The target is the YfhG lipoprotein from Kushneria: MRYRFLPWLCAALLLLGGCQANQTQQTTGIQCYTHGIPTLVDNGCMLPTWVAFGLKSQTADDGWRDQVLQYMDGDTLREKLVRATALAWGDAEHWEEASRLFENNIDQAPVGIRPLLEQWQGGLAQRRHMQDSSQRQGEDTAELKAHIKRLRQENDRLSAKLDALTAIEESMNQRRSSP

The starting antibody Fv has a heavy chain (HC) and a light chain (LC), each numbered sequentially: VH: EVQLVESGGGLIQPGGSLRLSCAASGLAIEKVAMSWVRQAPGKGLEWVSVISRNGSTSYADSVKGRFTISRDNSKNTLYLQMNSLRAEDTAVYYCARVGRANKSWGQGTLVTVSS VL: DIQMTQSPSSLSASVGDRVTITCQASQDGLNLLNWYQQKPGKAPKLLIYDATTLQTGVPSRFSGSGSGTDFTFTISSLQPEDIATYYCQQLDLWITTFGQGTRLEIK

Computed backbone of the complex, before any changes:
């Protein structure tokens, strides 16, 4: 029964004069639920729940991610920021959408989590940049390999011409020794 | 129309085992999260277990290690394997679709654990 | 462990009355809250999901509000067919917890 009196303690605080001190102590003892989808209710649990959600997003499987996206498919600020976070740590094909959701919505977020979301936005931008750089290096390598192949083909062609000219020259020398 | 039909309940002695089945129609169980919820006689609803779309499972602490949720996608059937049954497991067991809206529930199957 | 404390455990009201049921979570940070109606011998019926959203086909006299740890379910004008036991349910993606239930009766 002790933990079930919290709403009653809040209701009773106006009656007892000392309830603010008790509420503060009980508030500092109130546990934050960190295994679910966070909210934008601006209290002492907001930041811990968003941190936990970001950490879960980084390690979660596609099943978890799909459920979050299905559940948070609306147009509220909360839903958009939750989707941005879930997508940010998912498949790279969704990173552009995650970036747009952060870009369009972080400025509206409560101040207490805005720096966190900005860090996540920055990390996503860095991951996208690294992916683009790897693709350019792969394309540069393929272009170099194609160039090497063309040079080898030209070299083979020139070598074959030299071999043919050498054979003609030897044949002409043989004809000179026989009339 | 979604229909969920539970079966496999009955009377069992403590320590025994039962497997509950939930046959689904109008719903492909591999495409949604599914759960078991139980209700002891005269008591409230208690969540038991969930299986997500990708097959990940979770259990209430009261049943962890004794119960196993599973599904057979070819039969479109959800299962709950209940081992080491205790008197406190006596309840009507419901299978239910998990989701924000339009949750579907079966009619329940009674499990009685009594010596 | 999340625990849901539902109040009152039983309630008597007259037809036409406004009925209020509350549900308090033991932990803050959760808004995935559903309200169910259960009539004897029947499976629970979802009325409200996500704390405030009315399920399709549910009469508009039912509503939900609240956030954080404190949630409220309201019947604006009680009808005879509303006699039932009502449950709140907290969700995450893996685990759910129900309140103890509120038995609603007509005076």
């Amino acid at each position: 029964m002790r933990y079930r009196f919290l709403p009653w303690l809040c209701a009773a605080l106006l009656l007892l004069g000392g309830c603010q001190a008790n509420q503060t102590q009980q508030t500092t003892g109130i546990q934050c639920y960190t295994h679910g989808i966070p909210t934008l209710v601006d209290n002492g649990c907001m930041l811990p729940t968003w941190v936990a959600f970001g950490l879960k997003s980084q390690t979660a499987d596609d099943g978890w991610r799909d459920q979050v996206l299905q559940y948070m498919d609306g147009d509220t600020l909360r839903e958009k920021l939750v989707r941005a976070t879930a997508l940010a740590w998912g498949d790279a094909e969704h990173w552009e959408e995650a970036s747009r959701l952060f870009e369009n919505n972080i400025d509206q977020a409560p101040v207490g989590i805005r720096p966190l979301l900005e860090q996540w936005q920055g990390g996503l931008a860095q991951r996208r940049h690294m992916q683009d750089s790897s693709q350019r290096q792969g394309e540069d390598t393929a272009e170099l390999k194609a160039h090497i192949k063309r040079l080898r083909q030209e070299n083979d062609r020139l070598s074959a011409k030299l071999d043919a000219l050498t054979a003609i020259e030897e044949s002409m020398n043989q004809r000179r020794s026989s009339p | 129309e979604v229909q969920l039909v539970e079966s496999g309940g009955g009377l069992i002695q403590p320590g025994g085992s039962l497997r509950l089945s939930c046959a689904a129609s109008g719903l492909a169980i591999e495409k949604v999260a599914m759960s078991w919820v139980r209700q002891a006689p005269g008591k409230g609803l208690e969540w038991v277990s969930v299986i997500s779309r990708n097959g990940s499972t979770s259990y209430a602490d009261s049943v962890k290690g004794r119960f196993t949720i599973s599904r057979d996608n070819s039969k479109n059937t959800l299962y709950l394997q209940m081992n080491s049954l205790r008197a406190e497991d006596t309840a009507v067991y419901y299978c239910a679709r998990v989701g924000r809206a339009n949750k579907s529930w079966g009619q329940g199957t009674l499990v009685t654990v009594s010596s | 462990d999340i625990q849901m404390t539902q109040s009152p455990s039983s309630l008597s009201a007259s037809v036409g009355d406004r009925v209020t049921i509350t549900c308090q979570a033991s932990q803050d940070g959760l808004n995935l809250l559903n309200w169910y109606q259960q009539k004897p011998g029947k499976a629970p019926k979802l009325l409200i999901y996500d704390a405030t959203t009315l399920q399709t086909g549910v009469p508009s006299r039912f509503s939900g509000s609240g956030s954080g740890t404190d949630f409220t379910f309201t019947i604006s004008s009680l009808q005879p067919e509303d006699i039932a036991t009502y449950y709140c349910q907290q969700l995450d993606l893996w685990i759910t917890t129900f309140g103890q239930g509120t038995r609603l009766e007509i005076k």

All structures here, and all verdicts on whether binding rises, falls or holds, are computed rather than measured.

Problem: What is LC N31W likely to do to binding?

Solution: Likely diminish it. LC Asn31 rests against target Thr39, whereas the tryptophan variant cannot be placed reliably on the target. The large ring may not fit there. The starting design remains the current lead.

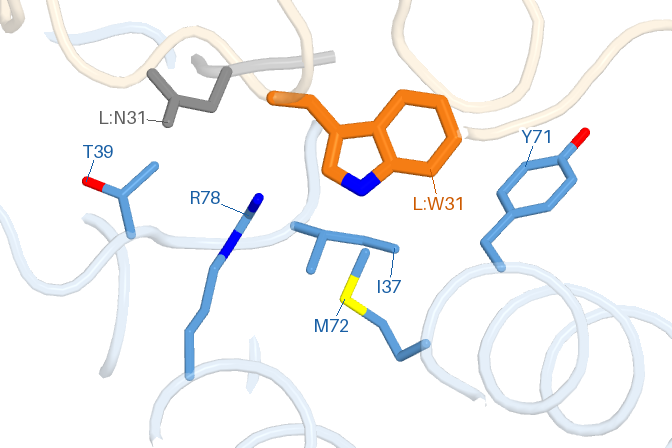
LC N31W near target Ile37, Thr39, Tyr71, Met72 and Arg78, with the old side chain gray, the new one orange and target residues blue. Each close-up shows one of several predicted models, with close polar atoms joined by dashes; the discussion ignores those that don't recur across predictions.

Problem: Is HC R53I/R100Q with LC L91F predicted to bind more strongly or more weakly than the current lead?

Solution: Neither; it is about on par, and is set aside. HC Ile53 still touches target Asp66, but without arginine's salt bridge. HC Gln100 gives up salt bridges to target Asp73 and Glu79 and a hydrogen bond to the Tyr71 backbone. LC Phe91 settles against that tyrosine as LC Leu32 leaves it. New backbone hydrogen bonds, from HC Lys31 to target Gln70 and LC Asn31 to target Arg78, may offset the losses.

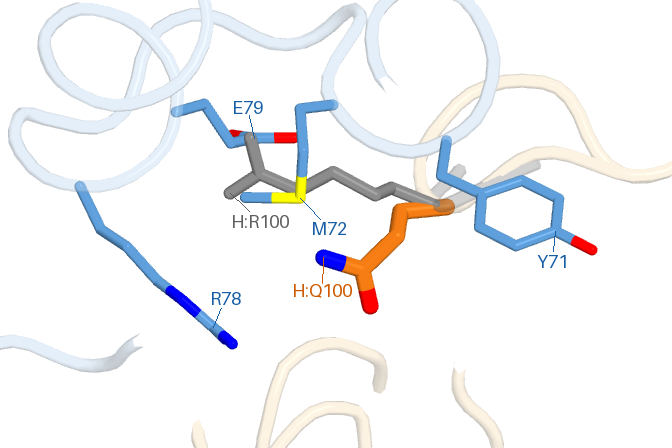
HC R100Q near target Tyr71, Met72, Arg78 and Glu79, with the old binder laid onto the new pose.

Problem: Would you expect HC N54Y/S56I to loosen this binder's hold?

Solution: Yes, the predicted hold loosens. HC Asn54 only grazes target Asp61 and Gly63, and HC Ser56 has no lasting contact. The variant has no dependable bound structure, so the contacts cannot say which replacement hurts.

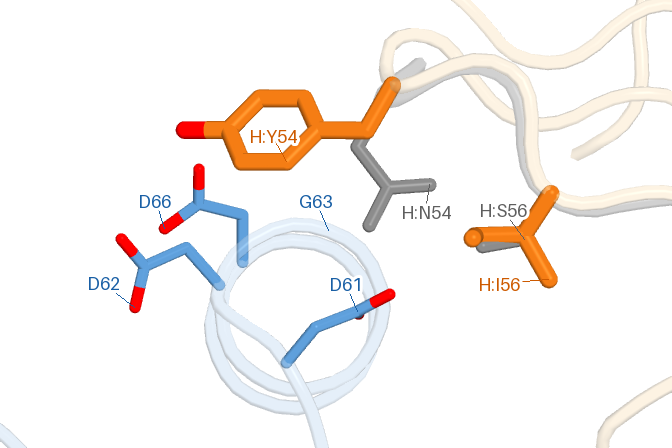
HC N54Y/S56I laid onto the earlier pose, near target Asp61, Asp62, Gly63 and Asp66.

Problem: Does LC L30I retain, exceed or fall short of the current lead's binding?

Solution: It is predicted to retain it, and is not adopted. LC Leu30 leans on target Tyr33, while isoleucine merely brushes target Thr39. LC Asn31 may compensate, gaining contact with target Gly36 and a backbone hydrogen bond to target Arg78.

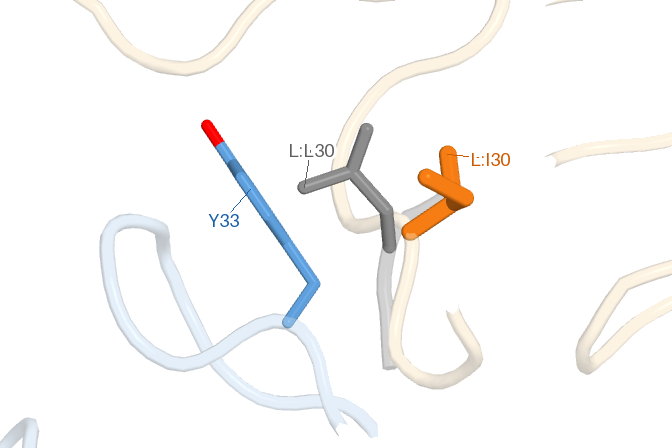
LC L30I beside target Tyr33.

Problem: Does HC S56R with LC N31Y bring a gain in affinity?

Solution: No, computed affinity drops. HC Ser56 has no steady partner, LC Asn31 lies against target Thr39, and the variant's placement is uncertain. As with tryptophan, an aromatic ring at LC 31 may be too bulky, though the arginine could also contribute.

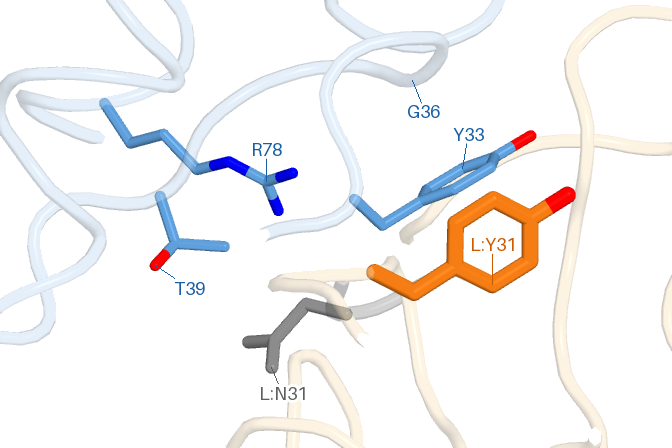
LC N31Y near target Tyr33, Gly36, Thr39 and Arg78.

Problem: The claim is that LC L30R/L91I binds better than the current lead. Agree or disagree?

Solution: Disagree; it is predicted to bind worse. LC Leu30 contacts target Tyr33, and LC Leu91 skims target Tyr71. No trustworthy complex emerges for the variant. Charge at LC 30 may be unwelcome, but the two effects cannot be separated.

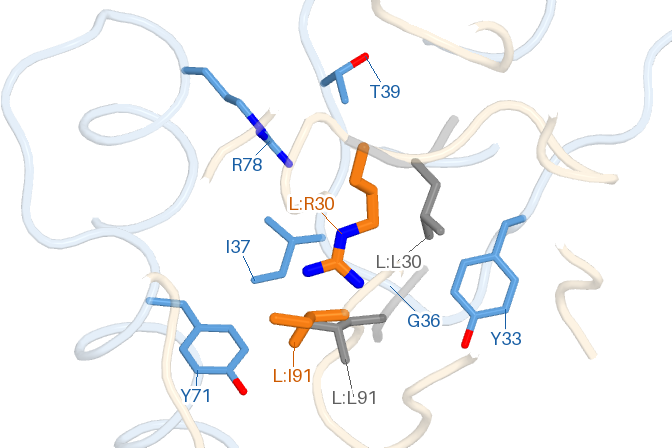
LC L30R/L91I near target Tyr33, Gly36, Ile37, Thr39, Tyr71 and Arg78.

Problem: What is LC D50S likely to do to binding?

Solution: Likely weaken it. LC Asp50 only just reaches target Arg78, yet with serine the binding arrangement becomes uncertain. Opposite charges attract even without close contact, which may be what aspartate contributes.

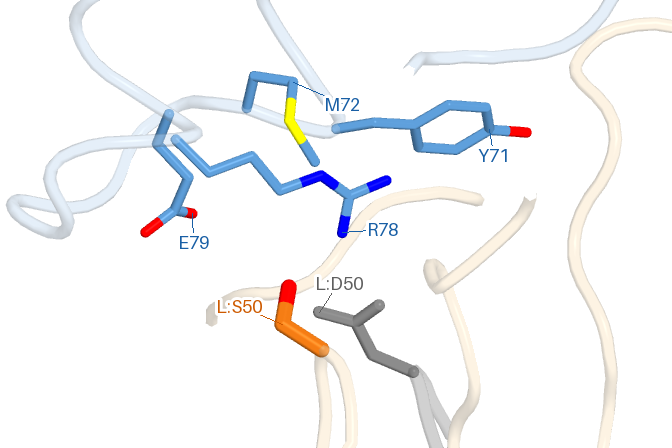
LC D50S near target Tyr71, Met72, Arg78 and Glu79.

Problem: Is the LC L30E variant a stronger or weaker binder than the current lead?

Solution: Far weaker, by prediction. LC Leu30 offers target Tyr33 a nonpolar surface, and the glutamate variant finds no convincing fit. Isoleucine is tolerated while both charged variants lose ground, suggesting that this site prefers a hydrophobic side chain.

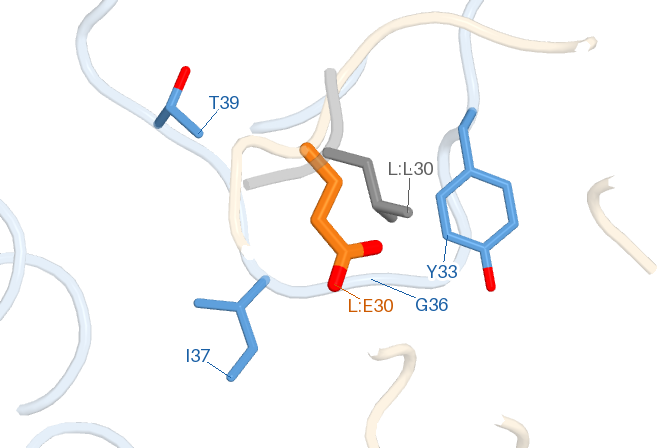
LC L30E near target Tyr33, Gly36, Ile37 and Thr39.

Problem: Would you expect LC L32W/D50Y/D92V to loosen the hold?

Solution: Yes, the modelled hold loosens greatly. LC Leu32 meets target Tyr71, LC Asp50 lies near target Arg78, and LC Asp92 hydrogen-bonds to target Tyr33. The variant's contacts cannot be read reliably; added bulk and lost acidic groups are both plausible causes.

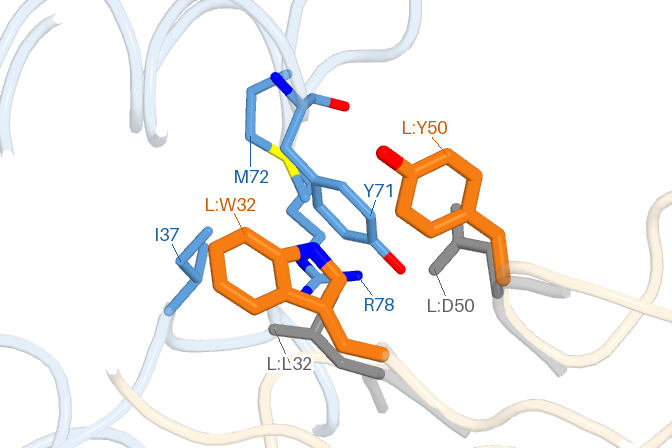
LC L32W/D50Y laid onto the earlier pose, near target Ile37, Tyr71, Met72 and Arg78.

Problem: Is HC V32T/R53I/G99S a gain-of-affinity combination?

Solution: Yes, predicted affinity improves, and this becomes the current lead. Where HC Val32 has no steady contact, threonine hydrogen-bonds to target Gln70. HC Ile53 trades the salt bridge with target Asp66 for broader packing along that helix, on Gly63, Asp66 and Gln67. HC Ala33 gains a backbone hydrogen bond to target Gln67, while HC Ser99, like glycine, hardly reaches target Tyr71. No single replacement can take the credit.

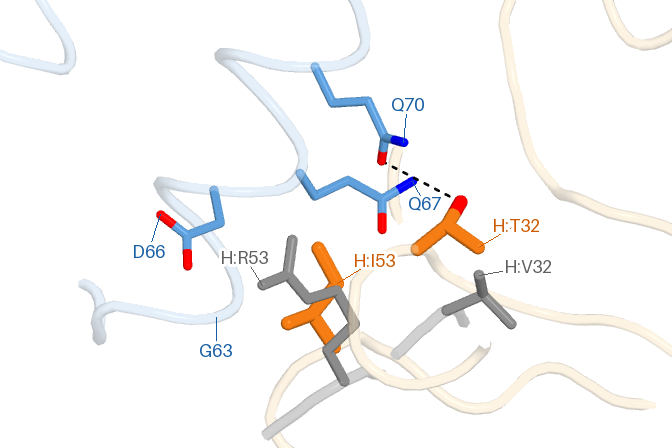
HC V32T/R53I beside target Gly63, Asp66, Gln67 and Gln70.

Problem: The claim is that HC S52Y makes a better binder than the current lead. Agree or disagree?

Solution: Agree; it is predicted to bind better and is carried forward. HC Ser52 makes no lasting contact, but the longer tyrosine lies against target Gln67. HC Ile53 shifts from target Asp66 to Gln70, HC Asn54 moves its hydrogen bond from target Asp61 to Gln67, and HC Ala33 loses its bond. HC Arg100 also nears the like-charged target Arg78. The new packing presumably outweighs these costs.

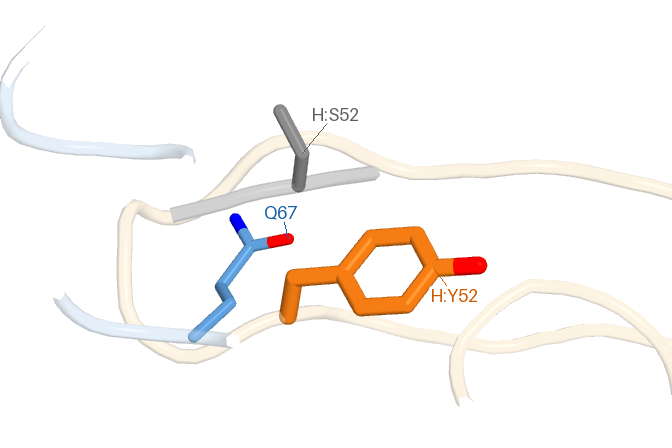
HC S52Y beside target Gln67.

Problem: What is HC A101M with LC L91G likely to do to binding?

Solution: Likely enhance it, and both replacements are kept. Neither alanine nor methionine at HC 101 steadily touches the target. LC Leu91 only grazes target Tyr71, whereas glycine makes a backbone hydrogen bond to it, perhaps because removing the side chain allows a closer approach. Target Gln67 exchanges its hydrogen bond with HC Asn54 for a backbone bond from HC Ile53. Neither replacement is tested alone.

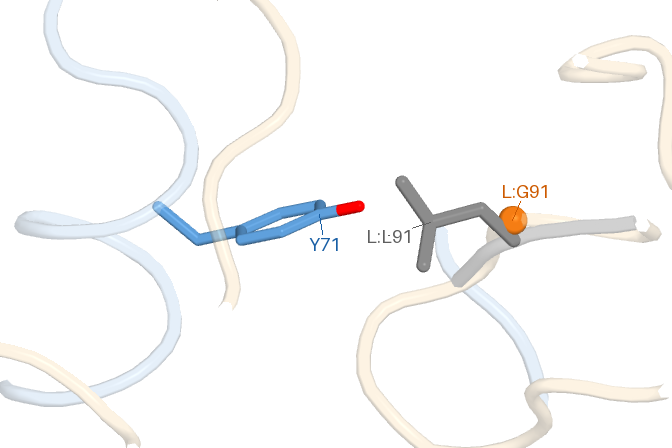
LC L91G beside target Tyr71.

Problem: Is the LC L32A variant a stronger or weaker binder than the current lead?

Solution: Stronger, as modelled, and it takes over. LC Leu32 by now presses against target Arg78; alanine only brushes that residue and target Thr39. LC Asp50 gains a salt bridge with the arginine, and LC Trp94 gains contact with target Ile37. The smaller side chain probably leaves room for the charges to pair.

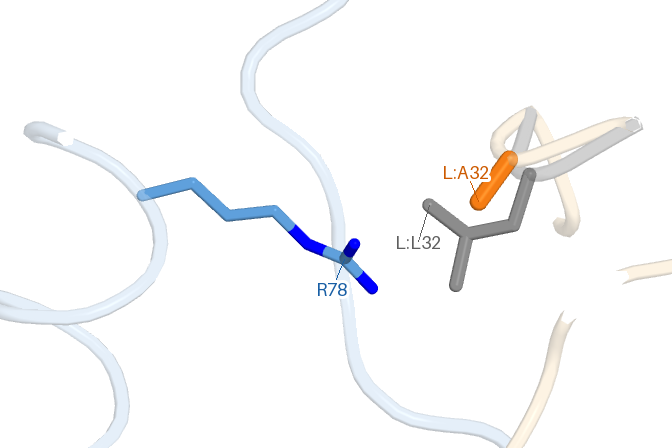
LC L32A beside target Arg78.

Problem: Would you expect LC D28S to loosen the hold?

Solution: Yes, it is predicted to loosen. Serine preserves the backbone-to-backbone hydrogen bonds with target Gln31 and Tyr33, but loses aspartate's hydrogen bond to target Asn43 and its contact with target Cys45. It seems too short to reach them, and LC Asp28 stays.

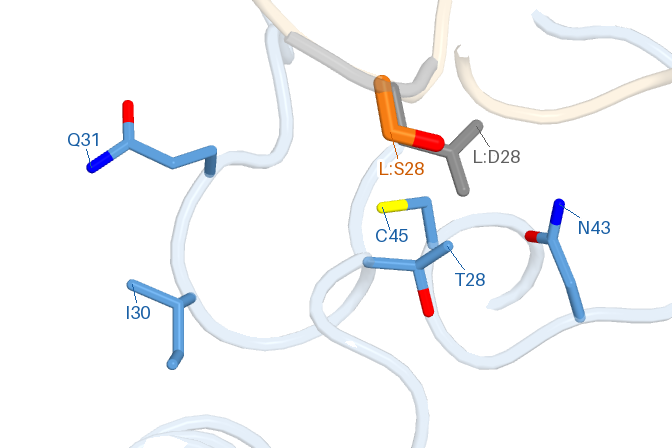
LC D28S near target Thr28, Ile30, Gln31, Asn43 and Cys45.

Problem: Does HC Y52V/I53E retain, exceed or fall short of the current lead's binding?

Solution: Its predicted binding falls far short. HC Val52 still touches target Gln67, but HC Glu53 keeps only target Gln70, losing isoleucine's packing and backbone hydrogen bond with Gln67. Contacts from HC Asn54, HC Arg100 and LC Gly91 to target Gly63, Met72 and Tyr71, respectively, also disappear. New hydrogen bonds from HC Asn54 and LC Trp94 to target Gln67 apparently cannot compensate. Repulsion between glutamate and target Asp66 may matter, as may the missing ring.

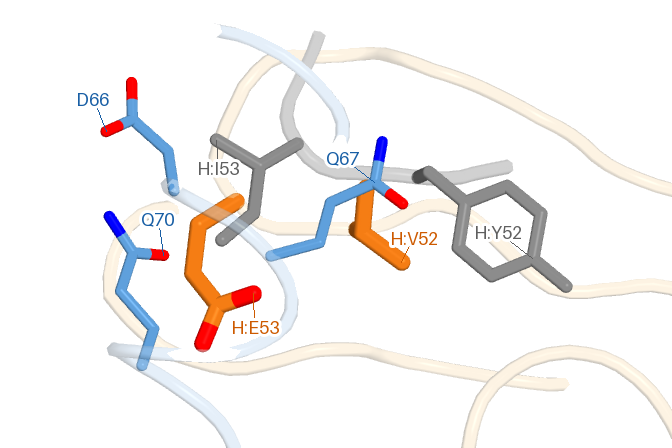
HC Y52V/I53E beside target Asp66, Gln67 and Gln70.

Problem: Is HC K31T a gain-of-affinity replacement?

Solution: No, computed affinity is essentially unchanged, so the current lead stands. Lysine and threonine alike only skim target Gln70. HC Asn54 gains a hydrogen bond to target Gln67, without evident benefit.

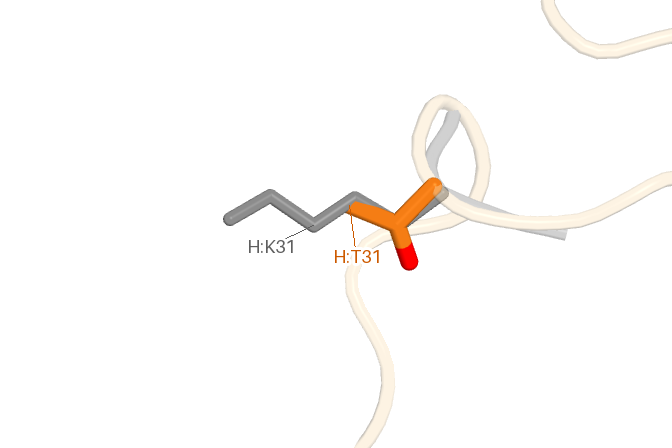
HC K31T, with no target residue close enough to be drawn.

The overall best design carries HC V32T/S52Y/R53I/G99S/A101M and LC L32A/L91G. Its interface is modelled with confidence, and it is predicted to bind far better than the start: VH: EVQLVESGGGLIQPGGSLRLSCAASGLAIEKTAMSWVRQAPGKGLEWVSVIYINGSTSYADSVKGRFTISRDNSKNTLYLQMNSLRAEDTAVYYCARVSRMNKSWGQGTLVTVSS VL: DIQMTQSPSSLSASVGDRVTITCQASQDGLNALNWYQQKPGKAPKLLIYDATTLQTGVPSRFSGSGSGTDFTFTISSLQPEDIATYYCQQGDLWITTFGQGTRLEIK

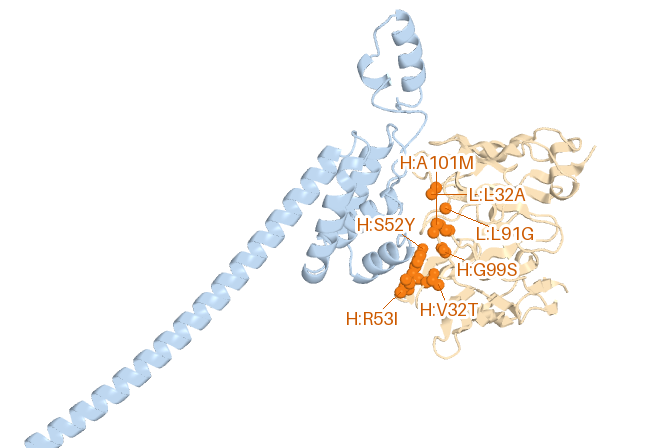
The whole final complex, with the target pale blue, the binder pale orange and side chains that differ from the start as orange spheres.

What, then, does this target want? Along its helix bearing Gln67 and Gln70, the predictions favor uncharged packing: an aromatic ring at HC 52 and, on evidence from combined replacements, isoleucine at HC 53. The hydrophobic LC Leu93 and Trp94 cover target Ile37, Trp64 and Val68.

Around target Tyr71 and Arg78, they favor small residues, alanine at LC 32 and probably glycine at LC 91, alongside matched charges: LC Asp50 for target Arg78, and HC Arg100 for target Glu79, although one combination loses that arginine at no net cost.

Against the target loop from Gln31 to Asn43, they favor aspartate at LC 28, an aliphatic side chain at LC 30 and the compact asparagine at LC 31. They argue against charge at LC 30, large rings at LC 31, replacing LC Asp28 or Asp50 with serine, and pairing valine at HC 52 with glutamate at HC 53.